The target is a bacterial acyl carrier protein: MKGTEREVIRDFIITKIAKNSEHREIADHDDIIEKGMIDSLGIMHLIGYLETTFEMKIGDDEILPENFTSVEAITSFVTQSR

The starting antibody Fv, numbered sequentially along each chain, is: VH: EVKLEESGGGLVQPGGSMKLSCAASGFDFEKFEMDWVRQSPEKGLEWVAEIEEEPSNYAIHYAESVKGRFTVSRDDSKSSVYLQMNSLRAEDTGIYYCSGASRKYWGQGTLVTVSA VL: QVVLTQSPGIMSASPGEKVTITCSASSSVLAVYWFQQKPGTSPKLWIYSTDNLESGVPARFRGSGSGTSYSLTISRMEAEDAATYYCQQRSDDIVTFGGGTKLEIK

Predicted starting complex, target first:
Amino acid sequence: MKGTEREVIRDFIITKIAKNSEHREIADHDDIIEKGMIDSLGIMHLIGYLETTFEMKIGDDEILPENFTSVEAITSFVTQSR
Amino acid sequence: EVKLEESGGGLVQPGGSMKLSCAASGFDFEKFEMDWVRQSPEKGLEWVAEIEEEPSNYAIHYAESVKGRFTVSRDDSKSSVYLQMNSLRAEDTGIYYCSGASRKYWGQGTLVTVSA
Amino acid sequence: QVVLTQSPGIMSASPGEKVTITCSASSSVLAVYWFQQKPGTSPKLWIYSTDNLESGVPARFRGSGSGTSYSLTISRMEAEDAATYYCQQRSDDIVTFGGGTKLEIK
Repeated sequence: MKGTEREVIRDFIITKIAKNSEHREIADHDDIIEKGMIDSLGIMHLIGYLETTFEMKIGDDEILPENFTSVEAITSFVTQSR
Repeated sequence: EVKLEESGGGLVQPGGSMKLSCAASGFDFEKFEMDWVRQSPEKGLEWVAEIEEEPSNYAIHYAESVKGRFTVSRDDSKSSVYLQMNSLRAEDTGIYYCSGASRKYWGQGTLVTVSA
Repeated sequence: QVVLTQSPGIMSASPGEKVTITCSASSSVLAVYWFQQKPGTSPKLWIYSTDNLESGVPARFRGSGSGTSYSLTISRMEAEDAATYYCQQRSDDIVTFGGGTKLEIK
């Protein structure tokens, strides 16, 4: 697993998705949906970032809550993609 | 306020052993990976080892230069991380920093001198 | 492992001068991180994920780059910016640092 995928995904969420909140720090296993750091609009922005940054296509059937509950979940989803 | 405090450094002869400790406070220590980074005038900053958090099964990674000689460990109940250093060499001399949360947090360092 | 080469190794700048420090990677990386260190102190995270300023870092600092070429820029040098700057990357669960750039004030 490349070490920077997790770090860049975490940093994108902190700076671009949750930028107007007091969430300066996220543990990779924190449930970011439950913590209210990301909503459905935020997930769509994140998908655009992931597709561009990791040169991948994310299908509608892959937009599932379990793929986006944490930085770790998102990273695992990205690294498993073809 | 986040605080990392290293201890256990000192003078040791080549081939010797030494154990460093780092006590952490001010953050949810158990949720984050912890690193050891060392510094010398000759090599600058050099990453040594990382130990990940429990949900990542405490995965451990070492720099090639220390693999087989150094062992990193952590005790979440004490918010502490450790570095056991064996078969020490002169090139292991330097200031050893404890660092955490992807090198966001740093201690003040502890000096290790390996000299005959 | 990825080798990071910083340039220059040492430089001086007058107050108000624009400063650029470069970090070149031996193979493509996703991001670079910058650390500031002053004598007698530990490194401080300064710029994370290439272009994000850590809390408390003055707005005159900027990070940029992609692939194998990254830079740290100071728009107008201040005396307190004199320090050594290190770039860092992580790939394949191995972390490497650049050799450092010592920035001095004239």

All structures and outcomes here come from computation, and none is measured by experiment.

## Design 1: light R90N

What happens when light R90, in CDR-L3, becomes asparagine?

Predicted binding is stronger. The arginine lies against target G3 and forms a salt bridge with E7. Asparagine gives up that charge pairing but hydrogen bonds to target T4, E7 and the backbone of K2, while light Y33 loses its bond to target D11. A short amide that both donates and accepts hydrogen bonds seems to suit the target's N-terminus better. This design becomes the incumbent.

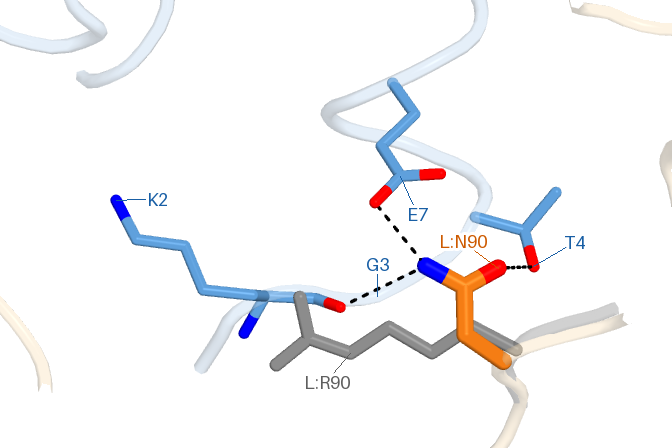
Light R90N beside target K2, G3, T4 and E7, with the old side chain gray, the new one orange and target residues blue, as in every close-up. Dashes in these pictures mark polar contacts in a single prediction; the text counts only contacts that most of the models share.

## Design 2: light D93L

How does leucine fare in place of light D93, in the same loop?

Predicted binding is about the same. Aspartate rests against target M1, whereas leucine rests against K2. Trading one contact at the chain's end for another apparently matters little, and D93 stays.

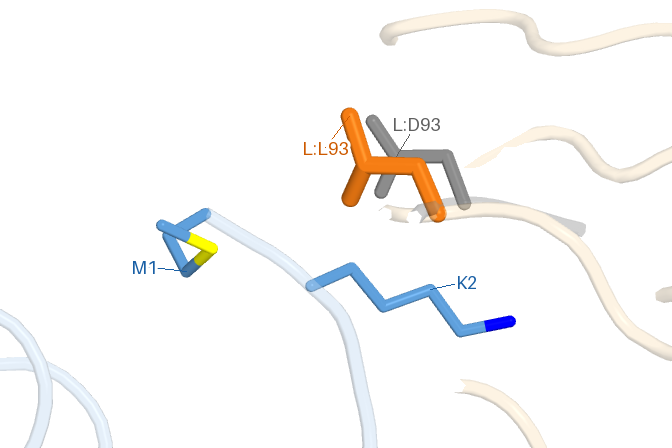
Light D93L near target M1 and K2.

## Design 3: light N90Q

What does lengthening light N90 to glutamine do?

It is predicted to weaken binding. Glutamine touches target G3 and makes backbone hydrogen bonds with T4, but lacks asparagine's bonds to E7 and the K2 backbone. Heavy E52 also loses hold of target M1. The amide is the same, so the extra methylene probably carries it out of position. The incumbent keeps N90.

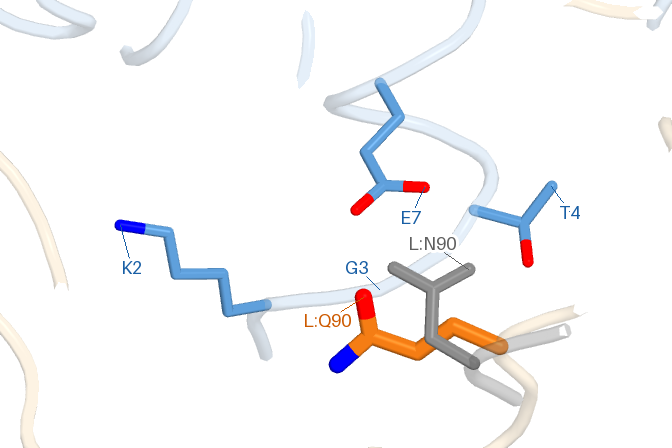
Light N90Q with target K2, G3, T4 and E7.

## Design 4: light Y33A

What follows from cutting light Y33, in CDR-L1, down to alanine?

There is little predicted change. Tyrosine packs against target E7 and hydrogen bonds to it, while alanine makes no lasting contact. The contacts do not explain why this costs so little. Y33 is retained.

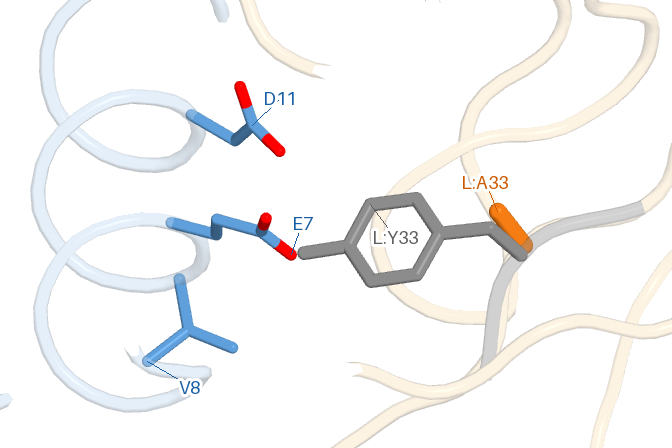
Light Y33A facing target E7, V8 and D11.

## Design 5: light S55G

How does glycine at light S55, in CDR-L2, affect binding?

Predicted binding holds level. Neither residue touches the target consistently, so removing the side chain has little to disturb. The incumbent stands.

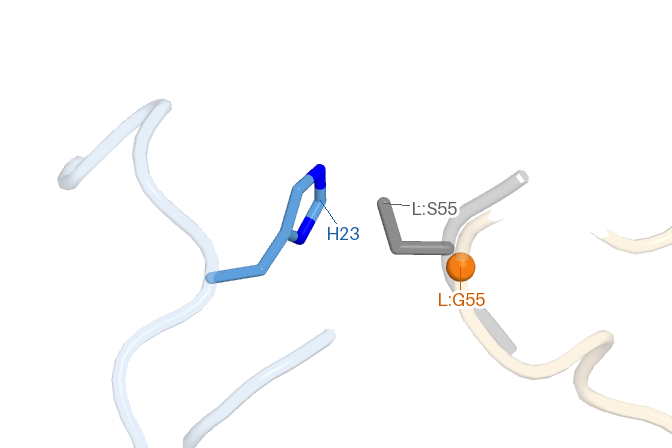
Light S55G and target H23.

## Design 6: light Y48M

What is the effect of methionine at the framework residue light Y48?

The result is a predicted gain. Tyrosine lies against target D11 and T15, and methionine against D11 alone. Nearby, light L30 now reaches target V8, and light Y33 packs against and hydrogen bonds to D11. Some heavy-chain contacts with target M1, E7 and E25 drop away. A slimmer, flexible side chain may let the light chain settle more snugly on this helical surface. M48 joins N90 in the new incumbent.

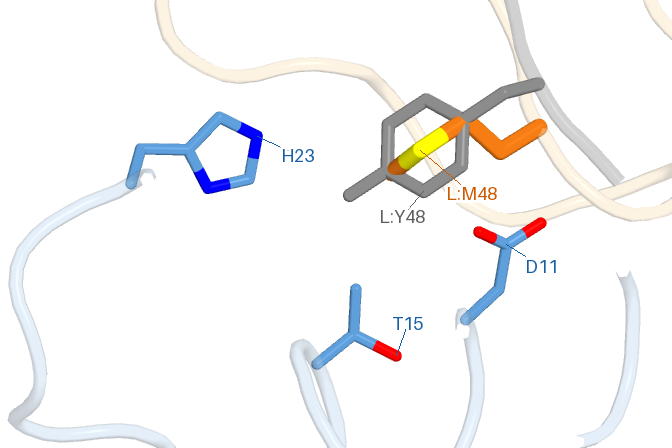
Light Y48M alongside target D11, T15 and H23.

## Design 7: heavy S102P

What does proline do at heavy S102, in CDR-H3?

It leaves predicted binding essentially unchanged. Serine touches target E7 and hydrogen bonds to R10, whereas proline has no hydroxyl and only grazes them. Heavy Y105 regains a bond to target E25, and light D93 loses one to the K2 backbone. The serine's hydrogen bond appears dispensable, but the replacement is not carried forward.

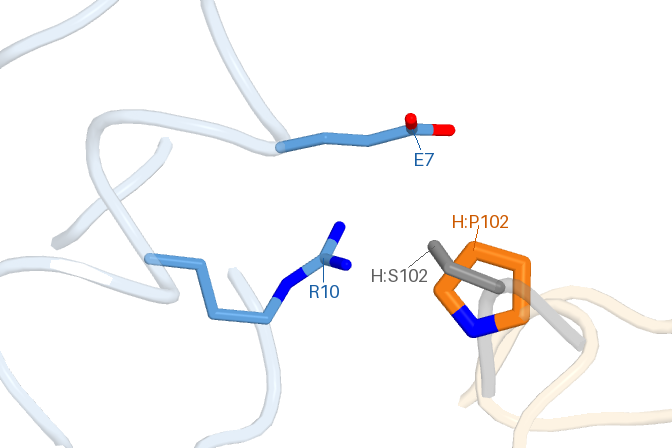
Heavy S102P near target E7 and R10.

## Design 8: heavy E53T

How does the design respond to threonine at heavy E53, in CDR-H2?

Predicted binding hardly moves. Glutamate forms a salt bridge with target K2 and touches H29, but also sits near the negatively charged D28. Threonine merely brushes H29. Losing an attraction and a repulsion together may roughly cancel out. E53 remains.

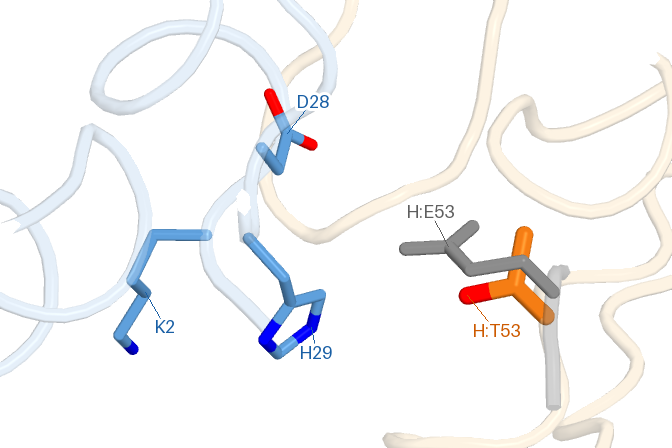
Heavy E53T with target K2, D28 and H29.

## Design 9: light L30S

What comes of exchanging light L30, in CDR-L1, for serine?

Predicted binding is far weaker. Leucine nestles against target T4, E5, V8 and F54, and serine reaches only T4. Target V8 and F54 offer a hydrophobic patch, which a small polar side chain probably leaves uncovered. Hydrogen bonds gained by heavy S102 and Y105 do not make up the difference. The incumbent keeps L30.

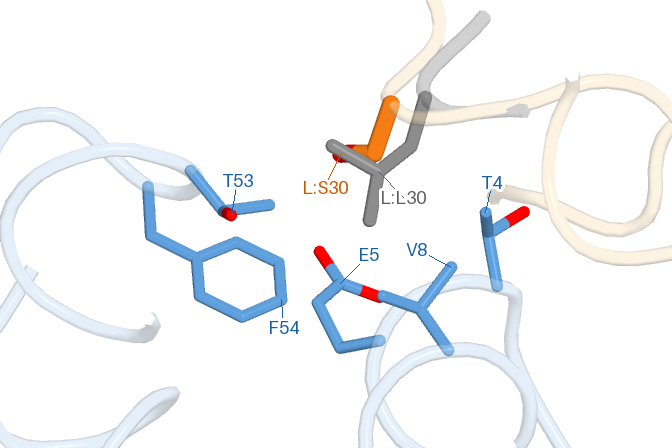
Light L30S facing target T4, E5, V8, T53 and F54.

## Design 10: light N90K

What if light N90 becomes lysine?

This brings a predicted loss. Lysine keeps the contact with target G3 and the backbone-to-backbone bond with T4, but loses the bonds to E7 and the K2 backbone. It forms no salt bridge with E7, and heavy E52 and E53 lose contacts with target K2. Arginine, glutamine and lysine are all longer than asparagine and all fare less well, suggesting that fit matters more here than positive charge. N90 stays.

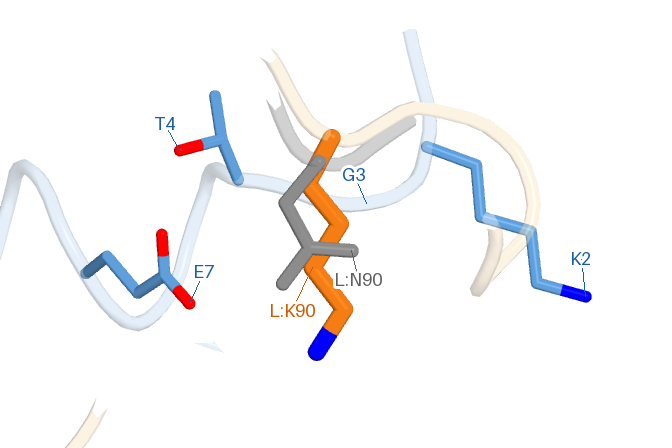
Light N90K beside target K2, G3, T4 and E7.

## Design 11: heavy S102G/K104Y

How do glycine at heavy S102 and tyrosine at heavy K104, both in CDR-H3, perform together?

The pair is predicted to strengthen binding. Glycine gives up serine's contact with target E7 and its hydrogen bond to R10, which it now only skims. At heavy 104, lysine's contact with target E25 gives way to tyrosine packing against R24. Heavy E33 gains a salt bridge with target R10, and light Y33 and S49 gain contacts with V8, although light L30 slips off it.

An aromatic ring can lie favorably along an arginine, and glycine may give the loop room to adjust, but neither replacement is tested alone, so the credit cannot be divided. Both enter the incumbent.

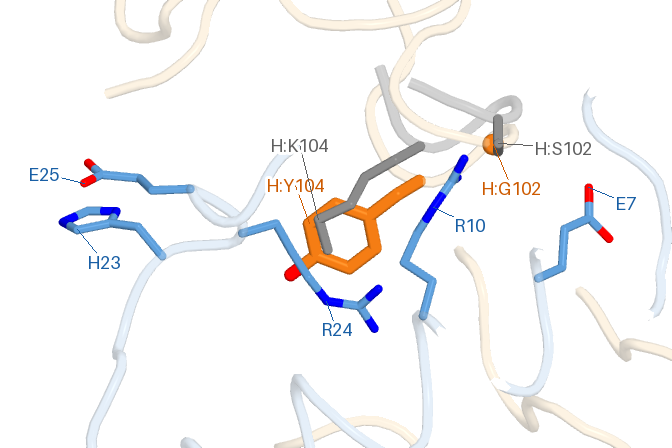
Heavy S102G/K104Y with target E7, R10, H23, R24 and E25.

## Design 12: light S49W

What does tryptophan bring to light S49, in CDR-L2?

It brings a large predicted loss. Serine sits against target V8 and hydrogen bonds to D11. With tryptophan, the complex cannot be modelled confidently, so its contacts are unknown. A plausible reading is that the bulky ring does not fit where serine meets the helix. S49 is kept.

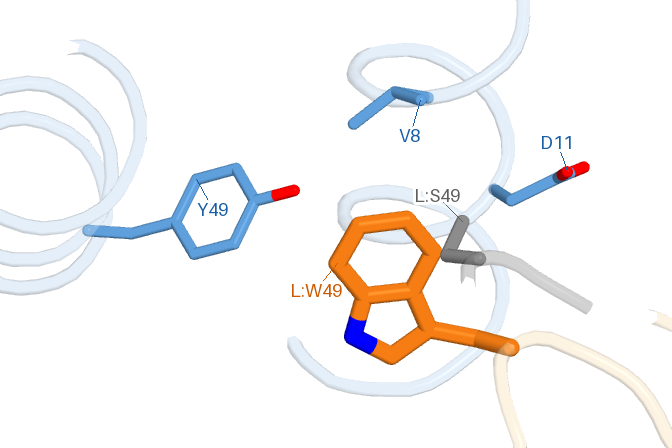
Light S49W near target V8, D11 and Y49.

## Design 13: heavy R103K

What happens when heavy R103, in CDR-H3, becomes lysine?

Predicted binding stays much as it is. Arginine forms a salt bridge with target E7, which lysine scarcely reaches despite having the same charge. Meanwhile heavy G26, F27 and F32 pick up contacts with target R24 as heavy Y104 lets go of it. These may offset the lost bridge. The incumbent retains R103.

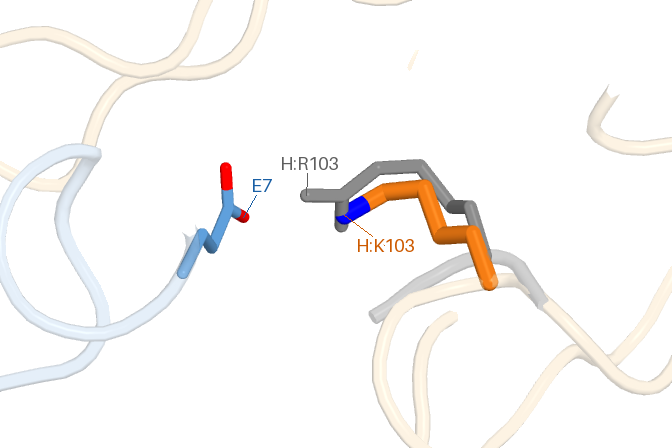
Heavy R103K and target E7.

## Design 14: heavy S56T

What is the effect of threonine at heavy S56, in CDR-H2?

No real change is predicted. Serine makes only glancing contact with target K2 and H29, and threonine only with H29. The added methyl group seems to find little to pack against, and S56 stays.

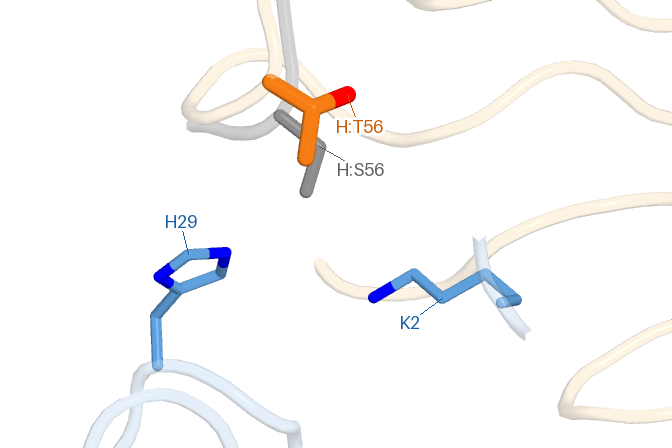
Heavy S56T near target K2 and H29.

## Design 15: heavy E33D/light S49Q

How does aspartate at heavy E33, in CDR-H1, fare together with glutamine at light S49?

The combination is predicted to weaken binding greatly. Like glutamate, the shorter aspartate touches target K2 and lies near the like-charged D28, but it loses the salt bridge with R10. Glutamine still touches target V8, but hydrogen bonds to target Y49 instead of D11. Light Y33 also loses its bond to the V8 backbone.

Either replacement could be responsible. The result is consistent with light 49 needing a small residue, as tryptophan suggests, but does not establish it. Neither is adopted.

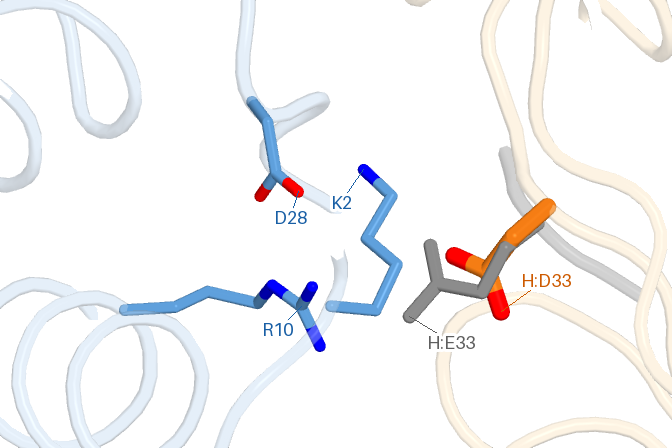
Heavy E33D with target K2, R10 and D28.

## Design 16: light M48W

What follows when light M48 becomes tryptophan?

Predicted binding is much weaker. Tryptophan touches more of the target, adding T15 and H23 to methionine's D11. However, light Y33 loses its packing against target D11 and its bonds to the backbone of E7 and V8. Since tyrosine also trails methionine here, a rigid ring may keep the neighboring residues from seating well. M48 remains in the incumbent.

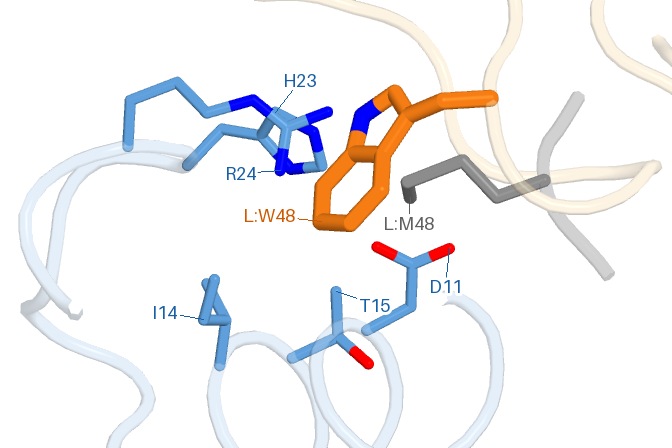
Light M48W beside target D11, I14, T15, H23 and R24.

## Design 17: heavy S56D/light D92G

What comes of pairing aspartate at heavy S56 with glycine at light D92, in CDR-L3?

The predicted effect is negligible. Where serine only grazes the target, aspartate forms a salt bridge with K2 and a hydrogen bond to H29. It also approaches the negatively charged target E72, and heavy E53 loses its own bond to H29, so gains and costs may balance. Light 92 has no stable contact before or after. The incumbent is unchanged.

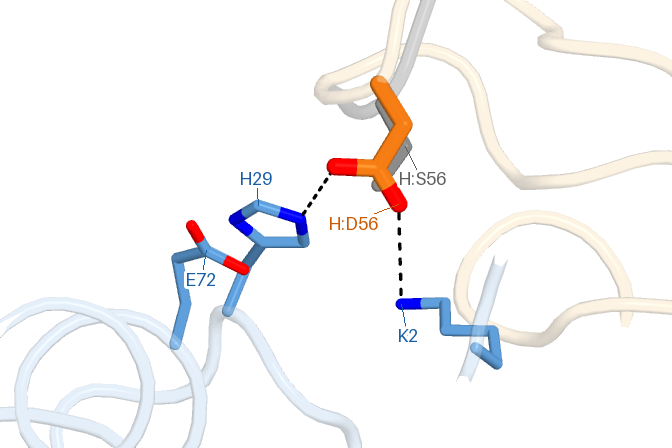
Heavy S56D with target K2, H29 and E72.

## Design 18: heavy E50N

How does asparagine fare at heavy E50, in CDR-H2?

Predicted binding is neither stronger nor weaker to any real degree. Glutamate rests against target K2, and the shorter, neutral asparagine has no persistent contact. Heavy Y105, light L30 and light Y33 gain contacts with target E25, V8 and E7, respectively, which may compensate. E50 is kept.

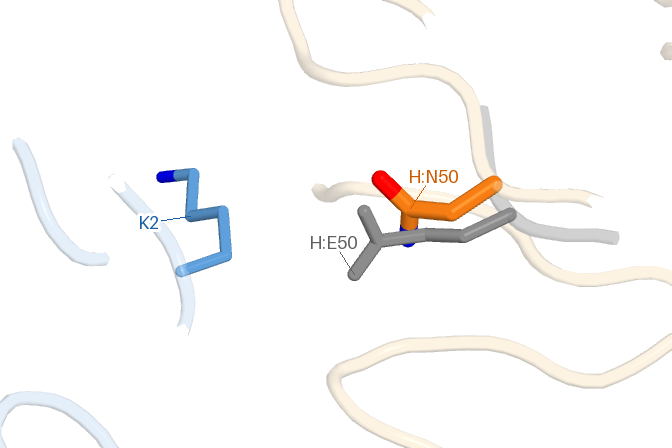
Heavy E50N and target K2.

## What the predictions favor

The best design overall is design 11, which carries light Y48M/R90N and heavy S102G/K104Y. Its interface is modelled with confidence, and its predicted binding is far stronger than that of the starting antibody.

Its sequence is: VH: EVKLEESGGGLVQPGGSMKLSCAASGFDFEKFEMDWVRQSPEKGLEWVAEIEEEPSNYAIHYAESVKGRFTVSRDDSKSSVYLQMNSLRAEDTGIYYCSGAGRYYWGQGTLVTVSA VL: QVVLTQSPGIMSASPGEKVTITCSASSSVLAVYWFQQKPGTSPKLWIMSTDNLESGVPARFRGSGSGTSYSLTISRMEAEDAATYYCQQNSDDIVTFGGGTKLEIK

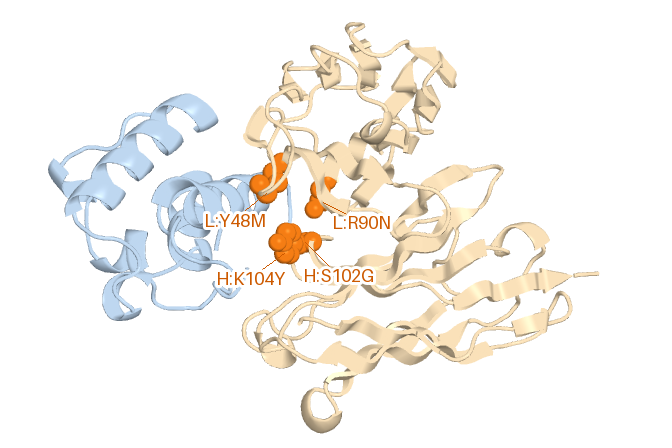
The whole final complex, with the target pale blue, the binder pale orange and the side chains that differ from the start as orange spheres.

The predictions favor a light chain that fits closely along the target's N-terminus and first helix. Light 30 needs a hydrophobic side chain such as leucine to cover the patch around target T4, E5 and F54. Light 90 does best with asparagine, whose short amide reaches target E7 and the K2 backbone. Beside target D11, flexible methionine is preferred at light 48, and a small hydrogen-bonding serine at light 49.

On the heavy chain, the predictions favor G102 and Y104 as a pair, with the tyrosine against target R24. Glutamate at heavy 33 bridges to target R10 and is prudent to keep, though its contribution is never isolated. Heavy K31, F32 and P55 meet the target loop from E25 to D30, but their importance is untested.

The replacements tried at heavy 50, 53, 56 and 103 and at light 33, 55, 92 and 93 make little predicted difference, even where a salt bridge comes or goes. The predictions argue against a small polar residue at light 30, longer side chains at light 90, aromatic rings at light 48, and bulk at light 49.